# Mutating a minibinder against a Xanthomonadales thioesterase

The target is a thioesterase from Xanthomonadales.

Target sequence: MPETDLPARIETLLHAMPPVAALQPRLAELDDTRCCLQAPLAANINDKGCAFGGSLVSLMTLAGWGLVTAWLERRGIKAEVYVADSLVKYRAPLYDDLDARAVFAEAIDADVVLNELAQGRRVSFQVLADVRRGDGRVATSMDSRYVAVVPDEIGPE

Starting binder: MSKEEMDALLKLRKDPKKLLAQYQELKRKVKNDPNPSEEDIKLYKYASRLLYIRDMMGEIRKLEEEEQ

Here is the predicted structure of the unmutated complex.
């Protein structure tokens, strides 16, 4: 089943990148609207005993990447996905395991995406991500723009 | 560039054999003309990207290997 293989493929891709594997990420949820990645505090602890800011950003970035990648794959759209820019707000220290959640900021029209990519244009996806404390309050939030592209040198000549 | 011709190619995304046939026609038109039109080049590239997007590039490679 292509749908049941997608989470496993995304986890395989995450663990194939050595710095990502060091975070010890686990895919907790993946559907058409949300991607949730978890990682242990013990692998991502800073010198003060709370979550390392770099790990928070990395995990939220990867959650957004997983969301966009899965959205494209479910629609049979093959494209390369990169993060273009991000704004991070560190609101409170996190003394618990990292639980990063990413959602789309706005509705996405698949036909528009296909047409833009086929014309050789980049397509932007705005993603909102956060990591929350056990009491539900936001510890860190991130607003990111991802771009999907078709490589310039494609296919046989 | 003709929006109508691109829209027609886009509608073929669900019909891989017709899309591939149109790609092959556009490729021949562009590659066999020493001075192809800008419109034909754009349509050829559009069709080529659609084949990439639909993960059809393996089909193209097989056809080109058989021609060698």
């Amino acid at each position: 089943m292509p749908e049941t293989d997608l989470p496993a493929r995304i986890e395989t891709l995450l663990h194939a990148m050595p710095p990502v594997a060091a975070l010890q990420p686990r895919l907790a949820e993946l559907d058409d609207t949300r991607c949730c990645l978890q990682a242990p505090l013990a692998a991502n602890i800073n010198d003060k005993g709370c979550a390392f800011g770099g790990s928070l950003v990395s995990l939220m970035t990867l959650a957004g990447w997983g969301l966009v990648t899965a959205w494209l794959e479910r629609r049979g759209i093959k494209a390369e996905v990169y993060v273009a820019d991000s704004l991070v707000k560190y609101r409170a220290p996190l003394y618990d395991d990292l639980d990063a959640r990413a959602v789309f900021a706005e509705a996405i029209d698949a036909d528009v995406v296909l047409n833009e990519l086929a014309q050789g244009r980049r397509v932007s996806f705005q993603v909102l991500a956060d990591v929350r404390r056990g009491d539900g309050r936001v510890a860190t939030s991130m607003d990111s723009r991802y771009v999907a592209v078709v490589p310039d040198e494609i296919g046989p000549e | 560039m003709s929006k109508e011709e691109m829209d027609a190619l886009l509608k073929l995304r669900k019909d891989p054999k017709k899309l591939l046939a149109q790609y092959q026609e556009l490729k021949r038109k562009v590659k066999n003309d020493p001075n192809p039109s800008e419109e034909d080049i754009k349509l050829y590239k559009y069709a080529s990207r659609l084949l990439y997007i639909r993960d059809m590039m393996g089909e193209i490679r097989k056809l080109e290997e058989e021609e060698q």

All structures and effects described here come from computation, and none has been measured in an experiment.

## The binder's loop and helix 4

What does D55W do in the binder's loop, where the aspartate forms a salt bridge with target K78? It is predicted to impair binding. Tryptophan lies against target G76 and K78, while binder R13 loses touch with target L114. The added bulk probably cannot compensate for the lost charge pair.

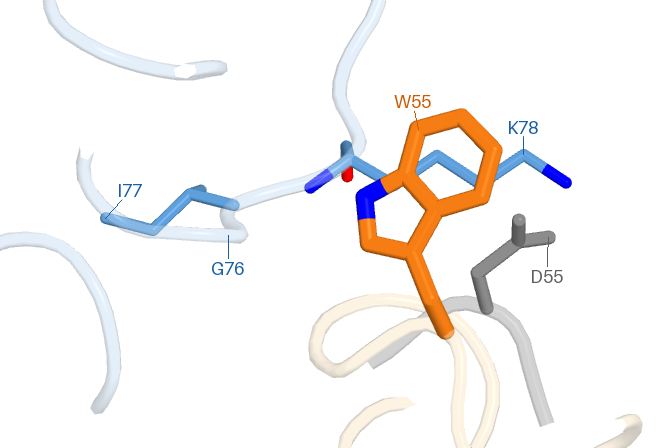
D55W beside target G76, I77 and K78, with the old side chain gray, the new one orange and target residues blue. Each close-up shows one of several predicted models, with close polar atoms joined by dashes; the discussion ignores those that don't recur across predictions.

How does E64L fare in helix 4, where the glutamate grazes target P156 and E157? It comes out behind in the prediction. Leucine finds no lasting partner, although binder L10 and Y23 gain target contacts. An uncovered hydrophobic group may be the cost.

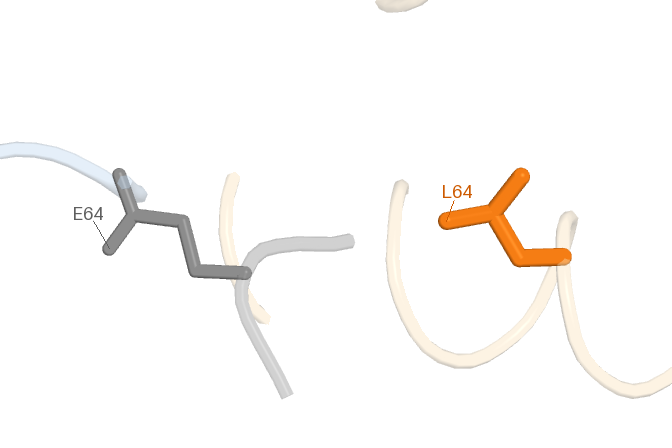
E64L, with the old binder overlaid on the new pose and no target residue near enough to draw.

## Helix 3 and the patch around target A118

Binder R49, in helix 3, hydrogen-bonds to the backbone of target A118 and packs against A118, Q119, G120, V150 and I154. What follows from R49E? The variant is a far poorer predicted binder, with no reliable pose. Glutamate is shorter and cannot donate a hydrogen bond, so it likely loses both the reach and the backbone anchor.

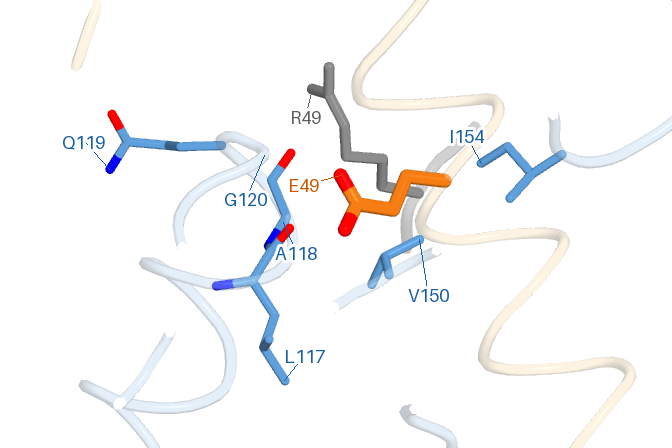
R49E overlaid on the earlier pose, near target A118, Q119, G120, V150 and I154.

And R49Q, which puts a neutral amide at the same site? It is predicted to destabilize the complex greatly, leaving the binder's placement uncertain. Glutamine can donate hydrogen bonds, so that ability alone seems insufficient.

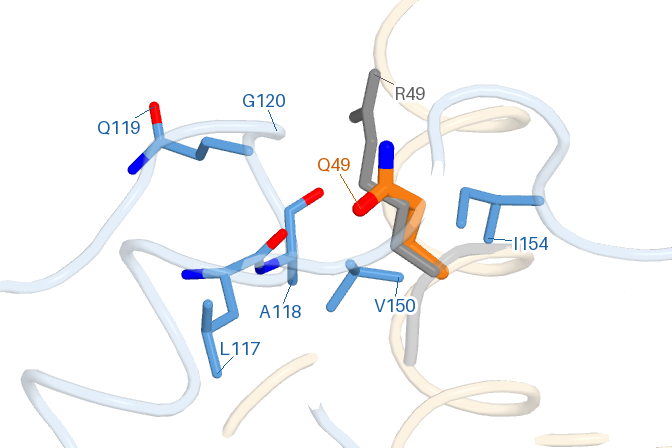
R49Q near target A118, Q119, G120, V150 and I154.

What happens when R49L joins R13Y and Y44Q? Binder R13, in helix 1, pairs with target D111 and touches L114, while Y44, in helix 3, only brushes target P156. The trio comes out far behind in the prediction, without a dependable pose. Losing R49 could explain this, but the mutations cannot be separated.

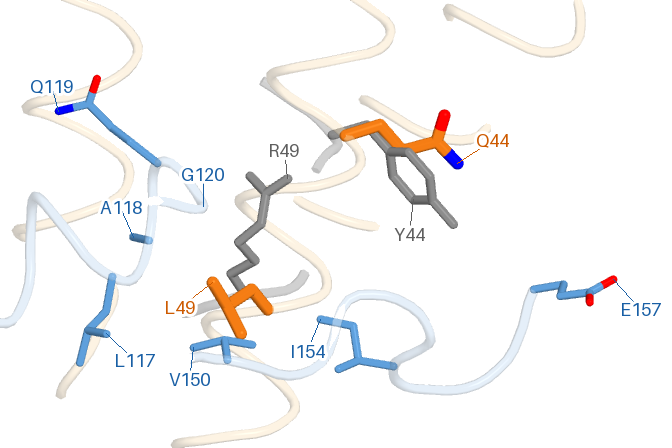
R49L and Y44Q overlaid on the earlier pose, with target A118, V150, I154 and E157.

How does R49Y do with M6N and E64I? Besides R49, this replaces two marginal contacts: helix 1's M6 with target Q119, and E64 with target P156 and E157. The set is predicted to impair binding severely, and no trustworthy pose emerges. A rigid ring may be a poor substitute for arginine, though the other mutations could contribute.

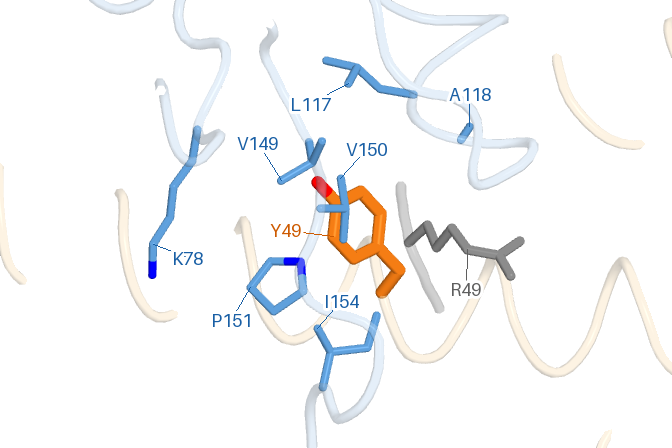
R49Y overlaid on the earlier pose, near target K78, A118, V150 and I154.

What about three glutamines, M6Q, I53Q and R54Q? M6 skims target Q119. In helix 3, I53 nestles against target I77, L117, A118 and V150 and shares a backbone hydrogen bond with K78, while R54 bonds to the backbone of target R75 and G76. This is a much poorer predicted binder, with no settled pose. A polar amide in I53's hydrophobic pocket is a plausible but unisolated cause.

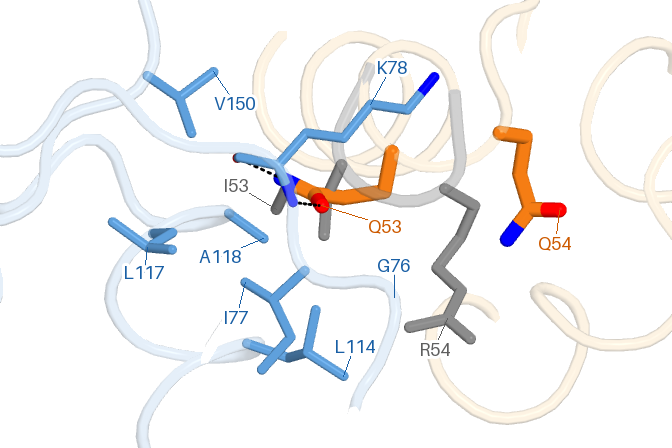
I53Q and R54Q among target G76, I77, K78, L117, A118 and V150.

Binder Y46, in helix 3, hydrogen-bonds to target N115 and covers A118 and Q119. What is the effect of Y46E? It is predicted to destabilize the complex strongly, and the pose becomes unreliable. Glutamate probably cannot reproduce the ring's broad packing together with the hydroxyl's reach.

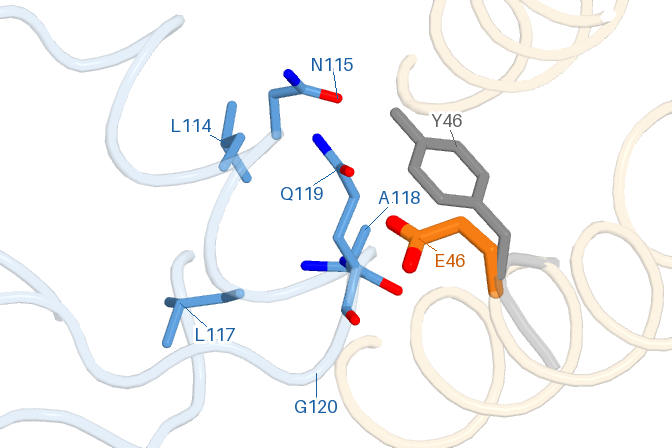
Y46E overlaid on the earlier pose, near target N115, A118 and Q119.

## Helices 1 and 3 of the binder

What does R13K change, given arginine's contacts with target D111 and L114? Predicted binding is about the same, and the parent sequence stays. Lysine keeps the D111 salt bridge but leaves L114, which binder I53 now touches. Either positive side chain seems adequate here.

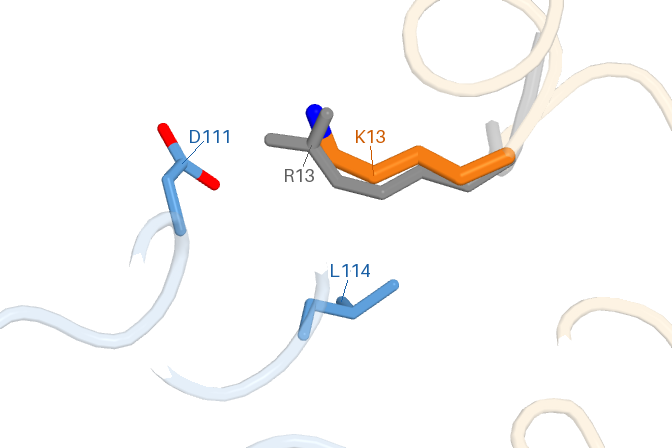
R13K beside target D111 and L114.

Binder Y52, in helix 3, rests on target K78, V150, P151 and I154. How does Y52E compare? It comes out behind in the prediction, with no pose that can be trusted. This largely nonpolar surface likely suits a ring better than a carboxylate, despite the nearby lysine.

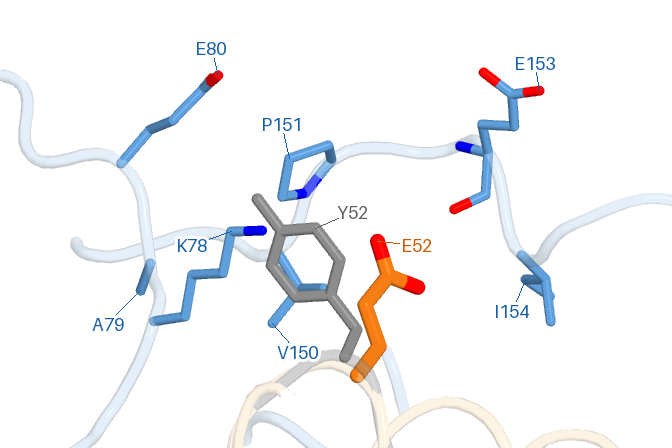
Y52E near target K78, E80, V150, P151 and I154.

What comes of S2I, at the start of helix 1, where serine has no lasting target contact? It is predicted to improve binding and is carried into the parent sequence. Isoleucine makes no lasting contact either, so the contacts do not explain the gain.

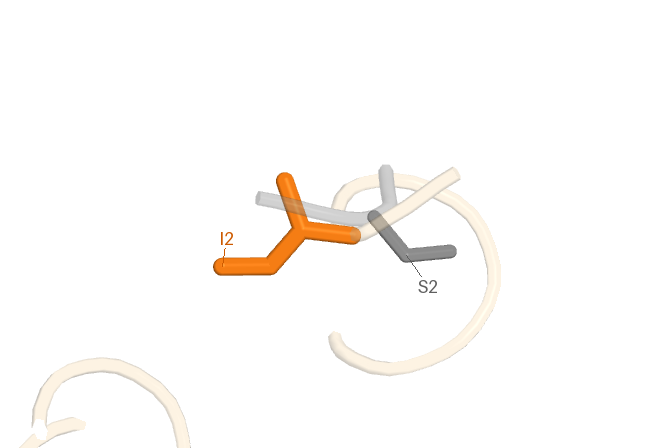
S2I, with no target residue near enough to draw.

In this new parent sequence, R49 still bonds to target A118 and packs against A118, Q119, G120 and V150. What does R49N do? It gives a poorer predicted binder. Asparagine keeps the backbone bond and touches A118 and V150, but misses Q119 and G120, and binder R13 loses its bridge to target D111. The bond apparently needs arginine's wider packing as well.

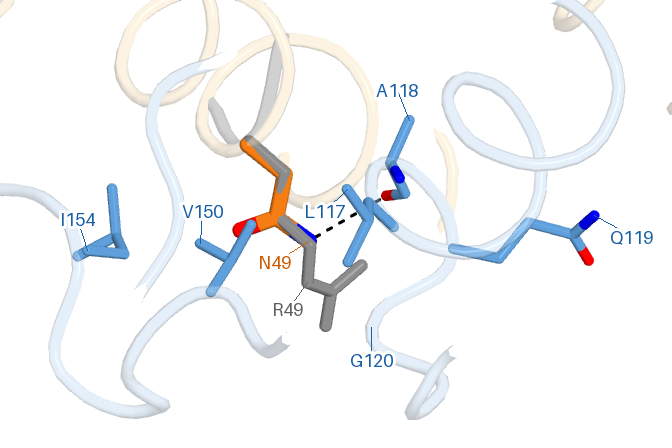
R49N near target A118, Q119, G120 and V150.

## The target's loops

Binder S48, in helix 3, only just reaches target I154 and P156. What does S48L bring? It is predicted to stabilize the complex greatly and joins the parent sequence. Leucine packs against target I154 and G155, and binder E64 settles onto target P156, although the bridge from R13 to target D111 disappears. The larger nonpolar side chain probably fills space beside this loop that serine leaves open.

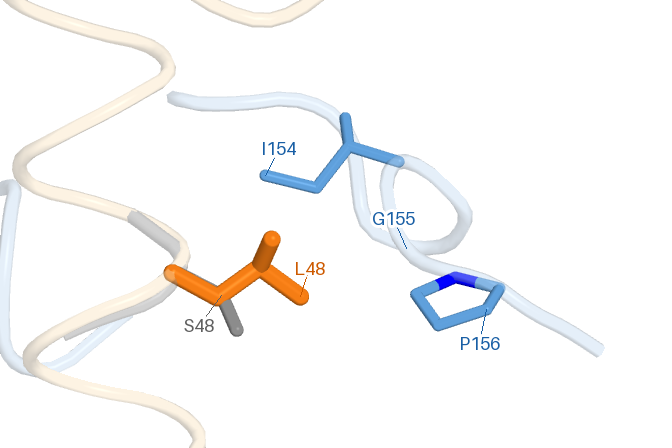
S48L beside target I154, G155 and P156.

How does R49K fare, keeping the positive charge at the site spanning target A118, Q119, G120 and V150? It comes out far behind in the prediction. Lysine touches A118 and G120, but bonds to the backbone of P151 instead of A118. Binder L48 loses target G155, while R13 and R54 regain polar contacts. Arginine's flat, branched tip seems to matter beyond its charge.

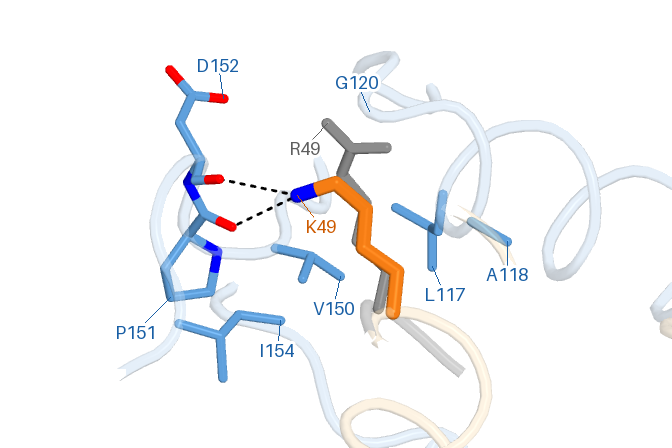
R49K near target A118, G120, V150 and P151.

With binder E64 now resting on target P156, what does E64R do? It is predicted to impair binding. Arginine keeps that contact and adds a hydrogen bond to the P156 backbone, but L48 again loses target G155. The new bond may come at the expense of the loop's fit.

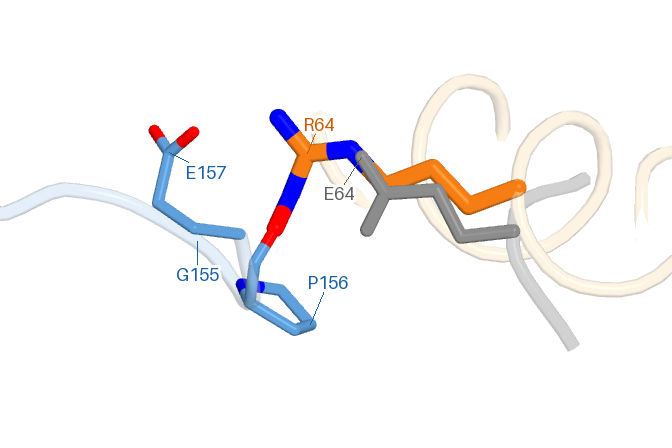
E64R beside target G155, P156 and E157.

What about R54K, now that binder R54 has no persistent target contact? Predicted binding is essentially unchanged, so the mutation is not kept. Lysine bonds to the backbone of target G76, and R13 recovers its bridge to target D111. These probably exposed polar contacts appear to add little.

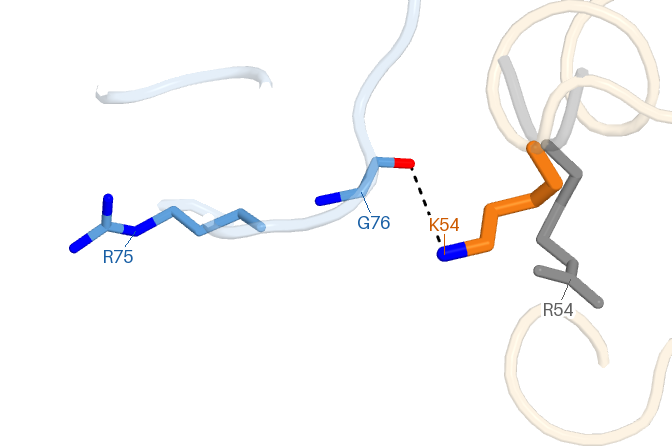
R54K beside target R75 and G76.

## Helix 1 and the target helix carrying L114

What results from M6F, E25R and D33N together? Binder M6 packs against target Q119, while E25 in helix 2 and D33 in a loop have no lasting target partners. The round comes out level in the prediction and is not carried forward. Phenylalanine touches Q119 too, and the other two stay clear, consistent with a little-changed interface.

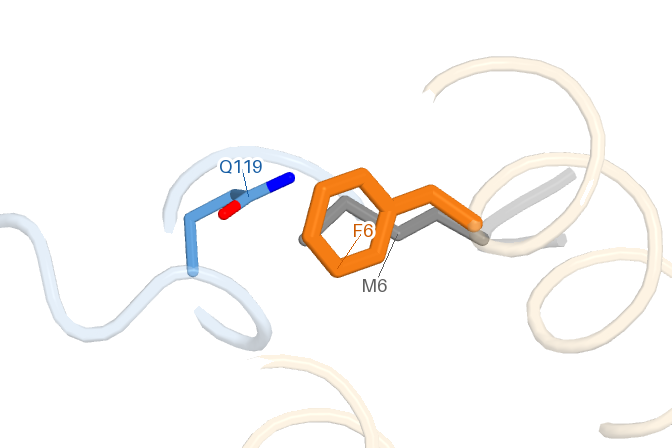
M6F beside target Q119.

And M6F with L10M and R13F, all in helix 1? M6 touches target Q119, L10 grazes target L114, and R13 packs against L114. This is a better predicted binder, and all three mutations enter the parent sequence. F6 keeps Q119, F13 keeps L114, and M10 spans target D111, L114 and N115. Binder L50 and I53 also reach L114. A fuller hydrophobic cluster around that leucine likely helps, though no single mutation can be credited.

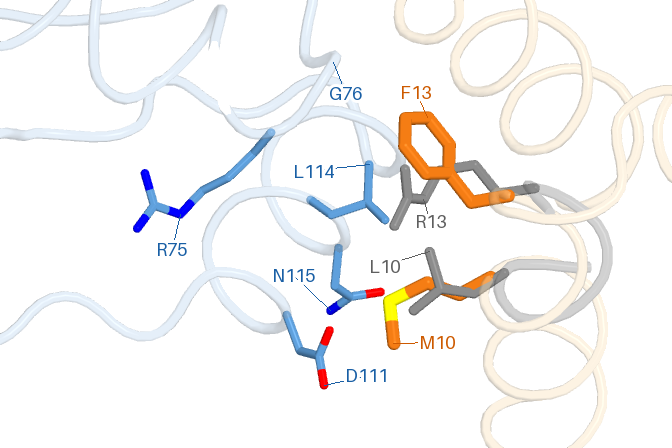
R13F and L10M near target D111, L114 and N115.

What do F6Q, F13K and R49K do together? The phenylalanines cover target Q119 and L114, and R49 holds its site around target A118. The combination is predicted to destabilize the complex sharply. Q6 hydrogen-bonds to Q119, K13 pairs with D111 while touching L114, and R54 bonds to target G76. However, K49 retains only packing on A118 and G120, and L50 and I53 leave L114. R49K could account for much of the loss, given its earlier result alone.

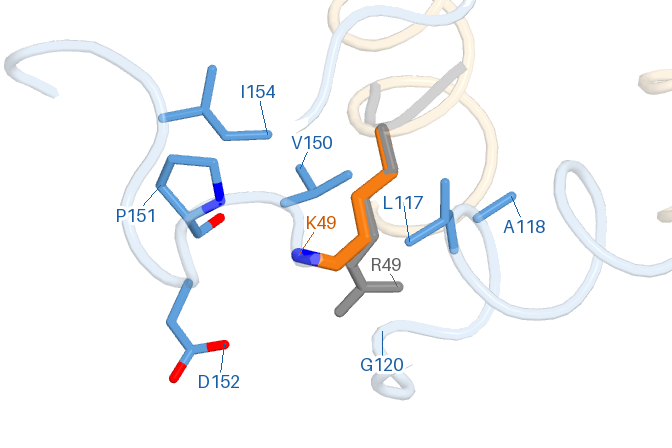
R49K near target A118, G120, V150 and I154.

## What the target wants from a binder

The best design carries S2I, M6F, L10M, R13F and S48L. It is a far better predicted binder than the starting sequence, with a confidently modelled interface.

Final sequence: MIKEEFDALMKLFKDPKKLLAQYQELKRKVKNDPNPSEEDIKLYKYALRLLYIRDMMGEIRKLEEEEQ

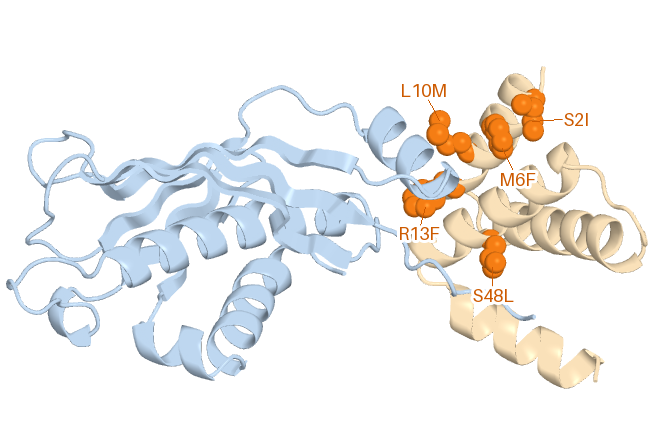
The final complex, with the target pale blue, the binder pale orange and side chains that differ from the start as orange spheres.

The predictions favor an interface centred on the binder's helix 3. Position 49 calls for arginine, which combines a bond to the target A118 backbone with broad packing; every variant replacing it falls behind. Tyrosine suits position 46, against target N115, A118 and Q119, and position 52, against target K78, V150, P151 and I154. I53 fills a hydrophobic pocket, though it is never tested alone. Leucine at 48, against target I154 and G155, gives the largest predicted gain.

Around this core, the predictions favor F6, M10 and F13 as a group along the target helix carrying L114 and Q119, aspartate at 55 opposite target K78, and glutamate at 64 near target P156. I2 helps for reasons the contacts do not reveal.

They argue against glutamate at 46, 49 or 52, against treating lysine as equivalent to R49, and against trading close packing for peripheral polar contacts. Even the salt bridge to target D111 appears dispensable, since the best design does without it.